Scientist: The target is a Streptomyces protein containing a peptidoglycan recognition family domain: MTPLPRRTFLTALGAAASVAVAGPSPAAAATTAAAAAYTLLSRSQWGADESLRFAADGTERWPPAYSPVQTLTVHHTDDGSTDPDPAARVRAIYRNNAVNQKDPYGDMGYNYLIDENGRVYEGRWSGTDGTPAHDAAGRLVTGAHVQGYNSGNVGIALLGTLTNTPPSAAARATLVRLLADLATRHLIDPRGKVVYRNPVSGVSRAAPAIGGHRHWASTDCPGTLYTAMPALREEVAALMAG

The starting design is a 77-residue minibinder: MTREELKKELSEEDPDFAKYLDVDPDKLDEEERKKFQEFMKALEKIYERFKKEGRLKDAEAVLREMRRLGMDFPFNN

Structure prediction before any mutation:
């Protein structure tokens, strides 16, 4: 597995005004495909306490496992926080998933989070190569967001409770951009259906390529985004074509 | 607990199970995968038993192996 710096993946956008050298790096495929950039905050940038991933004796509690992406699944965090600082809310969700919840994961369960200002946060730890959510070969690190169907299923959570409230315009726009980036990178038809197969358990089922938590389980998650999913898929497809 | 100790626990369930701790699940053929599914259930049982018996460090070692294999058990949102 070849390490790929996560932040280098996005640097092509930061140099747009004064690029004197040839083209974007290979790792910037998602950013070169998008007409508009979004901010991605690494774990260190939002202040992840990495000690939470380790037991007292230094043992890593949840070693990464990787598999090719098959599906993209949207959630809301429904975290109930009133903290005005989204990074603080991400840190709180991370601490809950990693140590405080019943049967803690030892890390953030979601692969990505999006706040109400349209910023993206790196979630589940994916090694030291600087490639958010992926290893250097482009395989997804397994998260915890849909029981039985996590391997190869990208978990993207919007901060907030979207049961009866649509996402902010900024979060919605960033969600479209992130989905288009991922669909382009992983050769996913945003309007398509797949036969998902868990590479560990062998269970399989039909699923939309882009769906919500409710497509997999009996839940209201992701709230208003569930009924908006057909329009969301069309927006993603339009962005990928343009 | 050590991986050798866990292999002994697994062998008490089924003498064929210990080897599956060392496989790459992606490389199993269809027949082996059915046995691997039984092995995964055995790991879950050992984990839950150790928790019930208060052997929390041992339970955590089992859970770590389950996670290294990429298993979704025992919990998710």
């Amino acid at each position: 597995m070849t390490p790929l710096p996560r932040r280098t993946f996005l640097t092509a956008l930061g140099a747009a005004a004064s690029v004197a050298v040839a083209g974007p790096s290979p790792a910037a495929a998602a950013t070169t495909a998008a007409a508009a950039a979004y901010t991605l905050l690494s774990r260190s940038q939002w202040g992840a306490d990495e000690s939470l991933r380790f037991a007292a004796d230094g043992t890593e509690r949840w070693p990464p496992a990787y598999s090719p992406v098959q599906t993209l699944t949207v959630h809301h965090t429904d975290d109930g926080s009133t903290d005005p600082d989204p990074a603080a809310r991400v840190r709180a969700i991370y601490r809950n998933n990693a140590v405080n919840q019943k049967d803690p994961y030892g890390d953030m369960g979601y692969n990505y989070l999006i706040d109400e200002n349209g910023r993206v946060y790196e979630g589940r730890w994916s090694g030291t190569d600087g490639t958010p959510a992926h290893d250097a070969a482009g395989r997804l690190v397994t998260g915890a967001h849909v029981q039985g169907y996590n391997s190869g299923n990208v978990g993207i959570a919007l901060l907030g409770t979207l049961t009866n409230t649509p996402p902010s315009a900024a979060a919605r726009a960033t969600l479209v951009r992130l989905l288009a980036d991922l669909a382009t990178r992983h050769l996913i038809d945003p309007r398509g259906k797949v036969v998902y197969r868990n590479p560990v358990s062998g269970v399989s089922r039909a699923a939309p390529a882009i769906g919500g938590h409710r497509h997999w389980a009996s839940t209201d998650c992701p709230g208003t985004l569930y009924t908006a999913m057909p329009a969301l898929r069309e927006e993603v497809a339009a962005l990928m074509a343009g | 607990m050590t991986r050798e100790e866990l292999k002994k626990e697994l062998s008490e369930e089924d003498p064929d199970f210990a080897k599956y701790l060392d496989v790459d699940p992606d490389k199993l053929d269809e027949e082996e995968r059915k046995k691997f599914q039984e092995f995964m259930k055995a790991l879950e049982k050992i984990y839950e038993r150790f928790k019930k018996e208060g052997r929390l460090k041992d339970a955590e070692a089992v859970l770590r192996e389950m996670r290294r294999l990429g298993m979704d058990f025992p919990f998710n949102n």

Where do they meet?

Colleague: Mostly at target loops, around Trp62, Tyr105, Gln147 to Asn150, and Pro199 to Ser201. The binder faces them with helices 3 and 4, the loop before helix 3, and its tail. All structures and binding effects here come from computation, with nothing measured.

Scientist: What happens in the opening round, D72N in the tail?

Colleague: Predicted affinity falls sharply. Binder Asp72 hydrogen-bonds to the target's Asn150 side chain and the backbone of Gly148, Tyr149 and Asn150. With asparagine, no reliable bound arrangement emerges. The shapes are similar, so this loop probably needs a charged hydrogen-bond acceptor. The starting design remains the incumbent, our best so far.

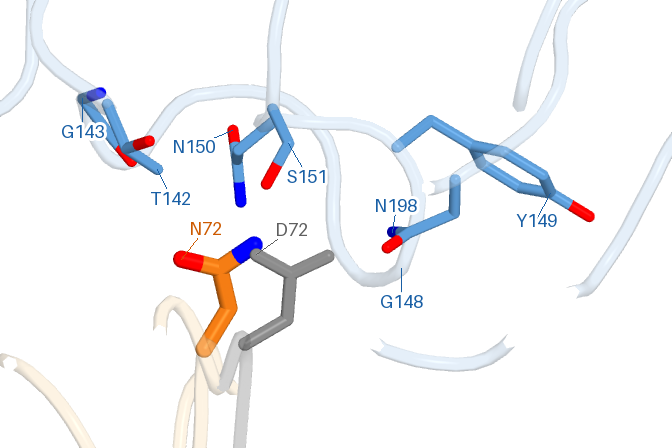
D72N beside target Gly148, Tyr149 and Asn150, with the old side chain gray, the new one orange and target residues blue. In every panel, a dashed line is a polar contact in that particular model; only those that persist from model to model count as bonds in the text.

Scientist: And R33M/K51R/P74D/F75R, across helix 3 and the tail?

Colleague: Predicted binding is much weaker, and the edits are dropped. Binder Arg33 hydrogen-bonds to the target backbone at Pro199 and Val200, Lys51 forms a salt bridge with target Asp103, and Phe75 rests on target Tyr105; Pro74 has no lasting partner. The variant cannot be placed with confidence, and no single edit can be blamed.

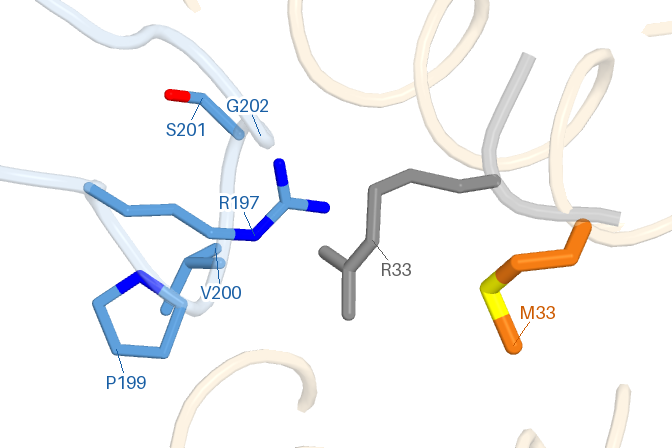
R33M near target Arg197, Pro199 and Val200.

Scientist: What about D26L, in the loop before helix 3?

Colleague: It is expected to enhance affinity and becomes the incumbent. Aspartate lies against target Pro199, while leucine also reaches Ser67. A nonpolar side chain plausibly suits the proline ring better. Elsewhere, binder Phe75 gains a backbone hydrogen bond to target Gln147.

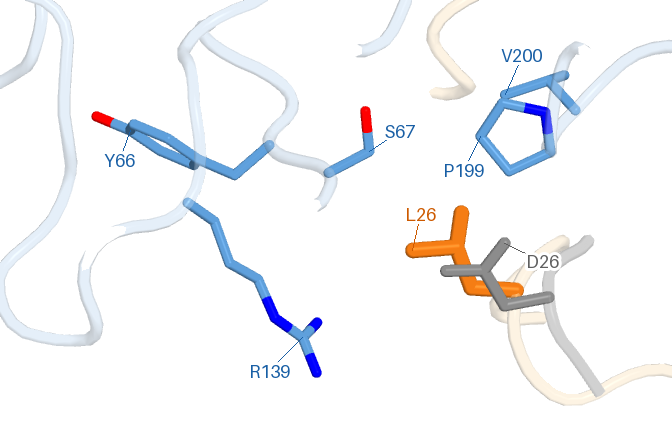
D26L with target Ser67 and Pro199.

Scientist: How does R64V fare, in helix 4?

Colleague: Predicted affinity rises, so valine is carried forward. It keeps arginine's contacts with target Thr59 and Pro63 and adds Arg61. A compact, uncharged side chain may settle more easily beside that positively charged target residue.

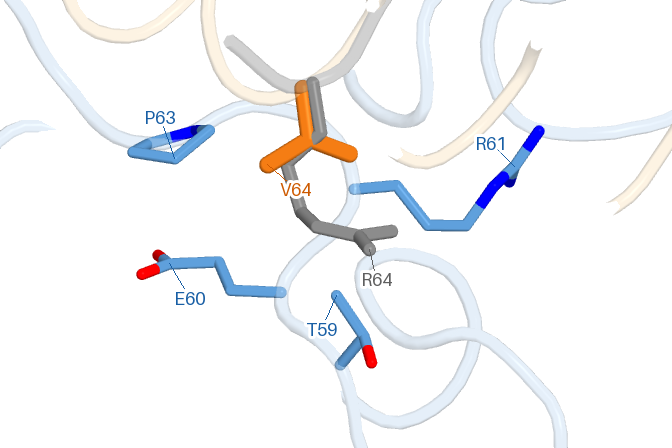
R64V with target Thr59, Arg61 and Pro63.

Scientist: And N77Y, at the tail's tip?

Colleague: Predicted affinity is essentially unchanged, and Asn77 stays. Asparagine lies along target His145 to Gln147, hydrogen-bonding to the Val146 and Gln147 backbone. Tyrosine trades those bonds for one to target Asn150 and adds packing against Tyr105 and Ala144. However, binder Phe75 leaves target Trp62, and binder Asn76 loses its backbone bond to Tyr105. Gains and losses may cancel.

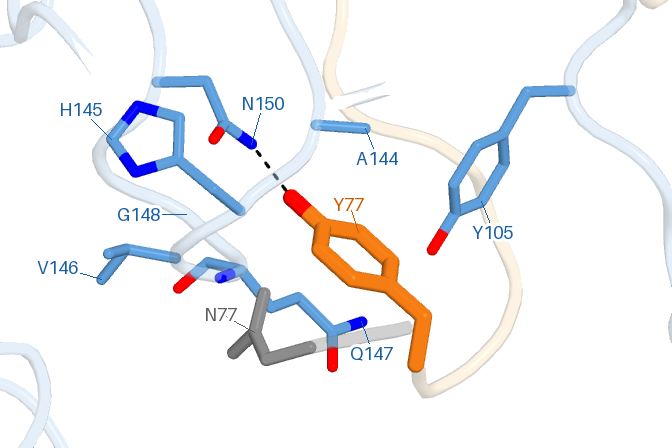
N77Y among target Tyr105, His145, Gln147 and Asn150.

Scientist: What does Q37G/R67K/M71R/D72T do?

Colleague: It is predicted to weaken binding greatly, so the incumbent stands. Binder Gln37 hydrogen-bonds to the target's Ser201 backbone, and Met71 grazes target Val200. Binder Arg67 bonds to the backbone of target Arg61 and Pro104 while leaning on Trp62 and Tyr105. The variant has no dependable placement. Losing Asp72 might suffice, given D72N, but this round cannot separate the causes.

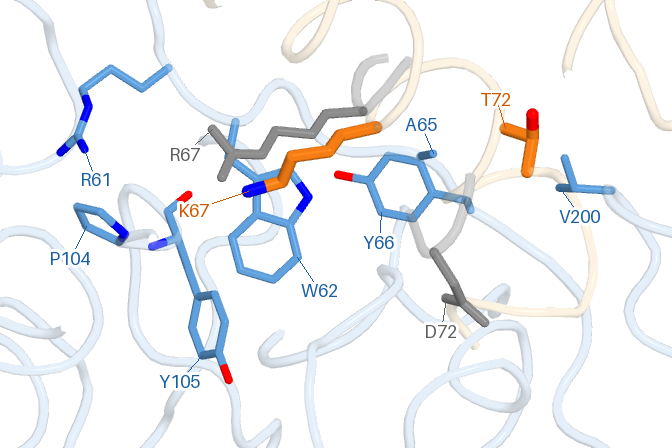
D72T and R67K, overlaid on the earlier design's pose, with target Trp62, Tyr105 and Val200.

Scientist: Back in helix 4, what about V64L?

Colleague: Predicted affinity decreases, and valine is retained. Leucine keeps target Pro63 but loses Thr59 and Arg61, while binder Asn76 swaps its bond to target Tyr105 for packing against Gln147. Being nonpolar seems insufficient here: valine's short, branched shape probably fits better than either leucine or arginine.

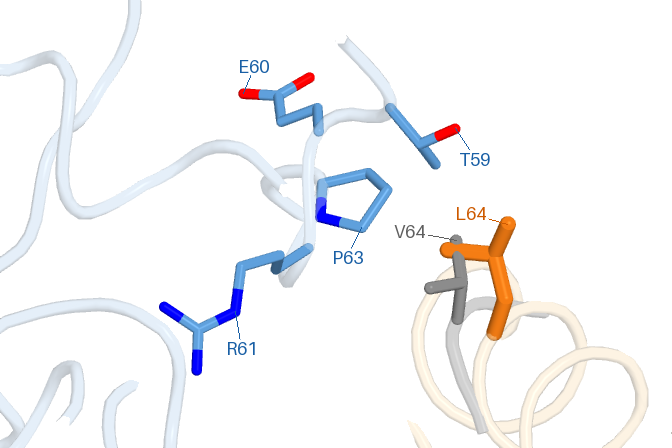
V64L beside target Thr59, Arg61 and Pro63.

Scientist: And M40Q, in helix 3?

Colleague: That edit is expected to reduce affinity substantially and is discarded. Methionine covers target Val200 and Ser201, whereas glutamine only skims Ser201. The tail also loses contacts with target Tyr105 and His145. A polar amide is likely a poor substitute against valine's methyl groups.

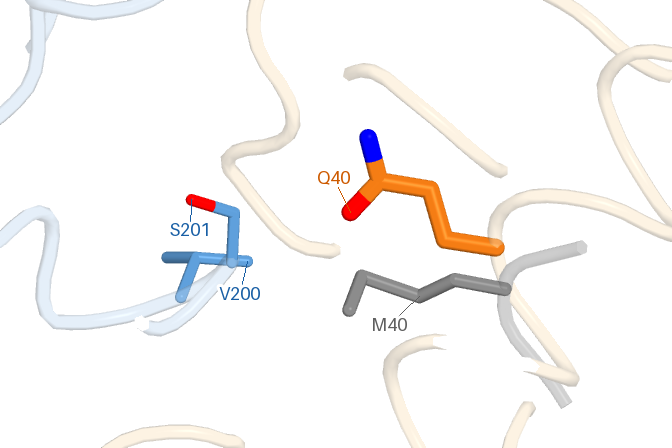
M40Q with target Val200 and Ser201.

Scientist: How about F36Y/M40K/F75P/N76I?

Colleague: Predicted binding is far weaker, leaving the incumbent in place. Binder position 36 just brushes target Val200 either way, but Lys40 loses methionine's packing there. Pro75 exchanges phenylalanine's packing against target Trp62, Tyr105 and Ala144 for Gln147, and Ile76 replaces a backbone bond with packing against Tyr105 and Ala144. Binder Pro25 and Arg33 also let go of Val200, though Gln37 gains a bond to it. M40Q makes the lost methionine a suspect, without proving it.

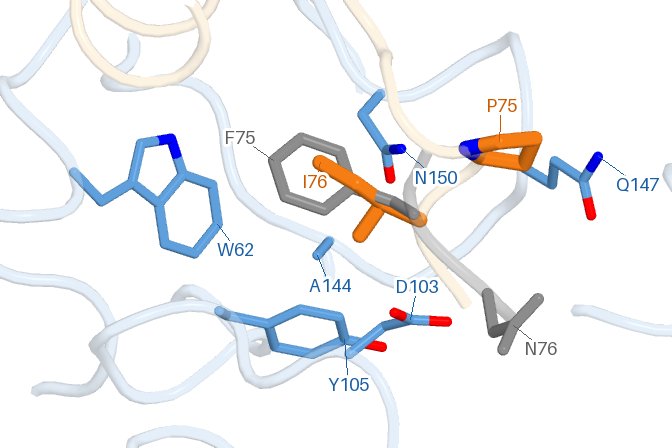
F75P and N76I near target Trp62, Tyr105, Ala144 and Gln147.

Scientist: What comes of P25L/V64M/R67E/R68K?

Colleague: Predicted affinity falls steeply, and none is kept. In the incumbent, Pro25 meets target Val200, and Val64 and Arg68 meet target Pro63. The variant's contacts are too uncertain to describe. Glutamate at 67 cannot donate arginine's hydrogen bonds to backbone carbonyls, which may contribute.

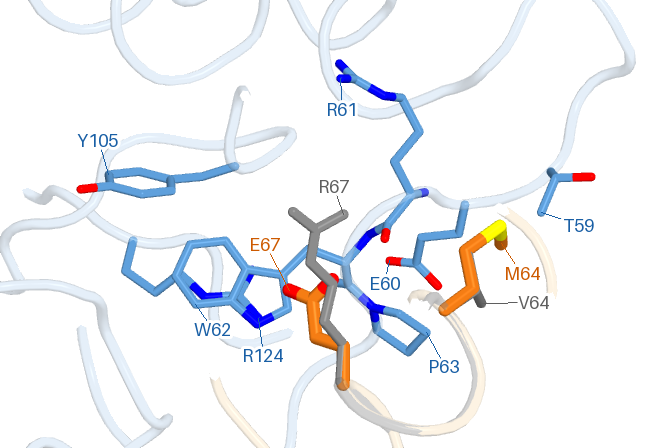
R67E and V64M, superimposed on the earlier design's pose, near target Arg61, Trp62, Pro63 and Tyr105.

Scientist: And L26E by itself?

Colleague: It is predicted to weaken binding, so leucine stays. Glutamate touches target Pro199 but loses Ser67, echoing the original aspartate. Both acids trail leucine, suggesting that this patch prefers nonpolar bulk to negative charge.

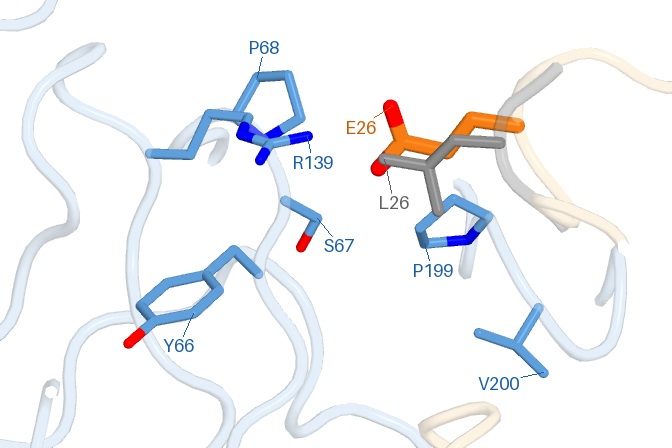
L26E beside target Ser67 and Pro199.

Scientist: What about P25M/Q37H/L69T/N77L?

Colleague: Predicted affinity decreases greatly, and the incumbent holds. These edits replace Pro25 against target Val200, Leu69 at the fringe of target Ala65 and Val200, and the amides of Gln37 and Asn77, which bond to target backbone. Leucine's side chain cannot make such bonds, but without a trustworthy bound structure the cause remains open.

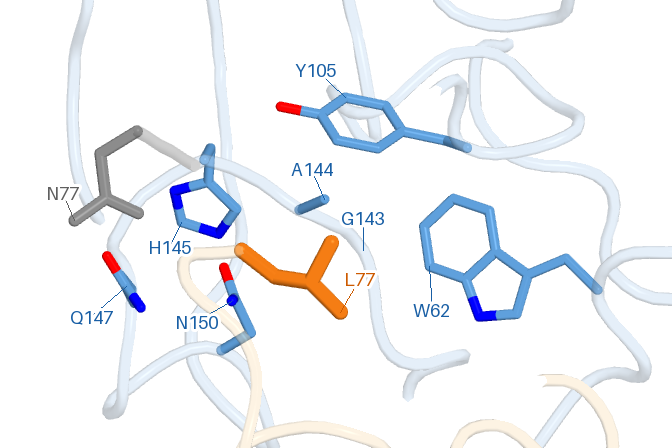
N77L, laid over the earlier design's pose, with target Ala144, His145 and Gln147.

Scientist: How does K51Y/V64W/R67V/N76V compare?

Colleague: It is expected to reduce affinity severely and is set aside. In the incumbent, Lys51 only grazes target Asp103, and the Asn76 backbone bonds to target Tyr105. No convincing complex emerges for the variant. Tryptophan may crowd position 64, and valine lacks Arg67's reach and hydrogen-bond donors, though neither effect is isolated.

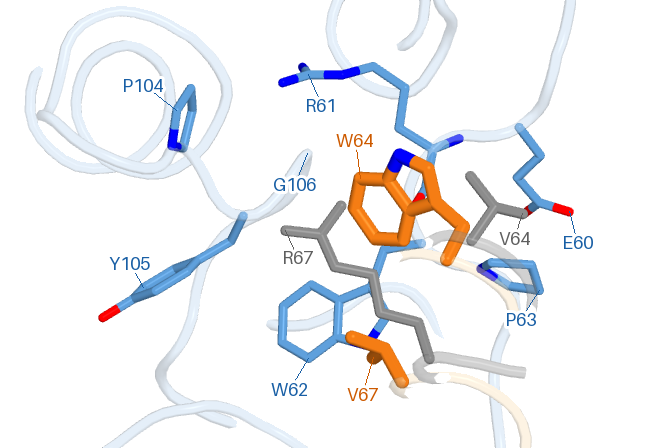
R67V and V64W, placed on the earlier design's pose, near target Trp62, Pro63 and Pro104.

Scientist: And K57H/V64H/D72H/N77L?

Colleague: Predicted binding is much weaker, so nothing carries forward. Binder Lys57 scarcely reaches target Asp57, but the other edits replace Val64 beside target Pro63 and the tail's hydrogen-bonding Asp72 and Asn77. Where the variant sits is unclear. Losing the carboxylate at 72 is again a plausible contributor.

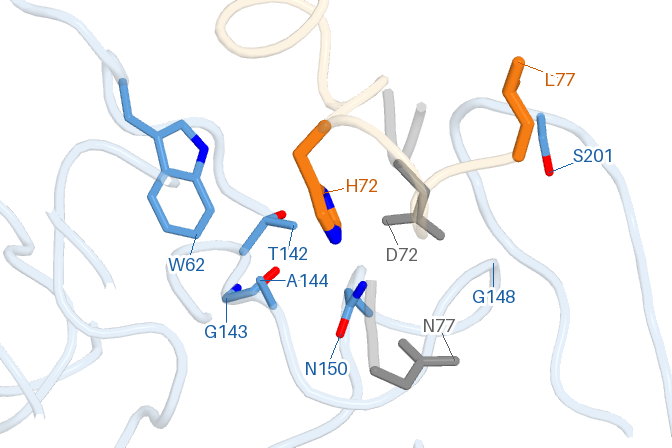
D72H and N77L, overlaid on the earlier design's pose, with target Ala144, Gly148 and Asn150.

Scientist: What happens with D16E/V23A/R33H/F75P?

Colleague: Predicted affinity increases, making this the incumbent. Binder positions 16 and 23 have no persistent target contact before or after. His33 preserves arginine's bonds to the target's Pro199 and Val200 backbone and, being mostly neutral, might be more comfortable near target Arg197. Pro75 gives up phenylalanine's packing and only brushes target Gln147. Binder Asp72 gains packing against Gln147 but loses a bond to target Asn198, and Asn77 leaves target His145. The contacts don't explain the gain, and no edit earns individual credit.

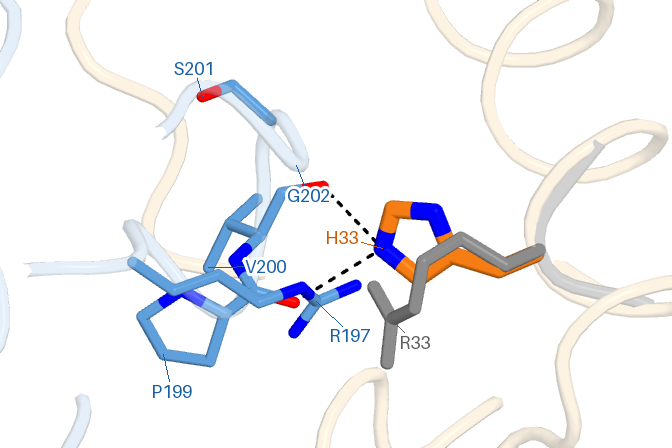
R33H near target Arg197, Pro199 and Val200.

Scientist: Which design is best overall?

Colleague: The one carrying D16E/V23A/D26L/R33H/R64V/F75P. Its interface is confidently modelled, and predicted binding is far stronger than at the start. Its sequence is: MTREELKKELSEEDPEFAKYLDADPLKLDEEEHKKFQEFMKALEKIYERFKKEGRLKDAEAVLVEMRRLGMDFPPNN

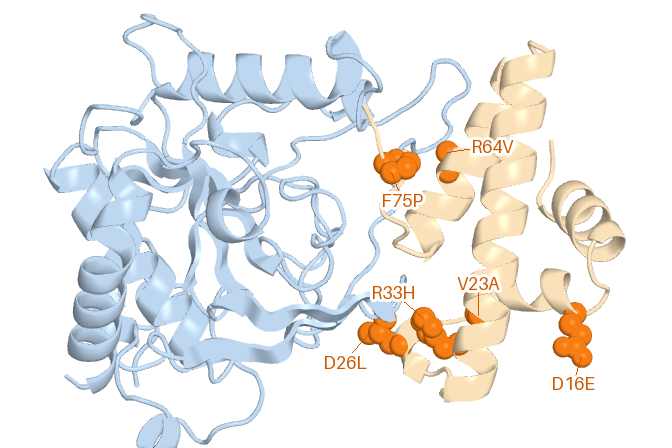
The whole final complex, with the target pale blue, the binder pale orange and side chains that differ from the start as orange spheres.

Scientist: So what does this target want from a binder?

Colleague: The predictions favor hydrogen bonds to its loop backbones, flanked by well-fitted nonpolar side chains. Single edits give the clearest evidence: a carboxylate at binder position 72 for target Gly148 and Asn150, methionine at 40 against target Val200, leucine at 26 against target Ser67 and Pro199, and compact valine at 64 beside target Arg61 and Pro63.

Binder Arg67, Gln37 and His33 also bond to target backbone, with Arg67 lying against target Trp62 and Tyr105, but those positions change only in combinations, so their individual importance is less certain. Position 75 need not be aromatic, although proline there appears in both a favored and a disfavored variant.

The predictions argue against neutralizing Asp72, putting a polar side chain at 40 or an acid at 26, and enlarging Val64.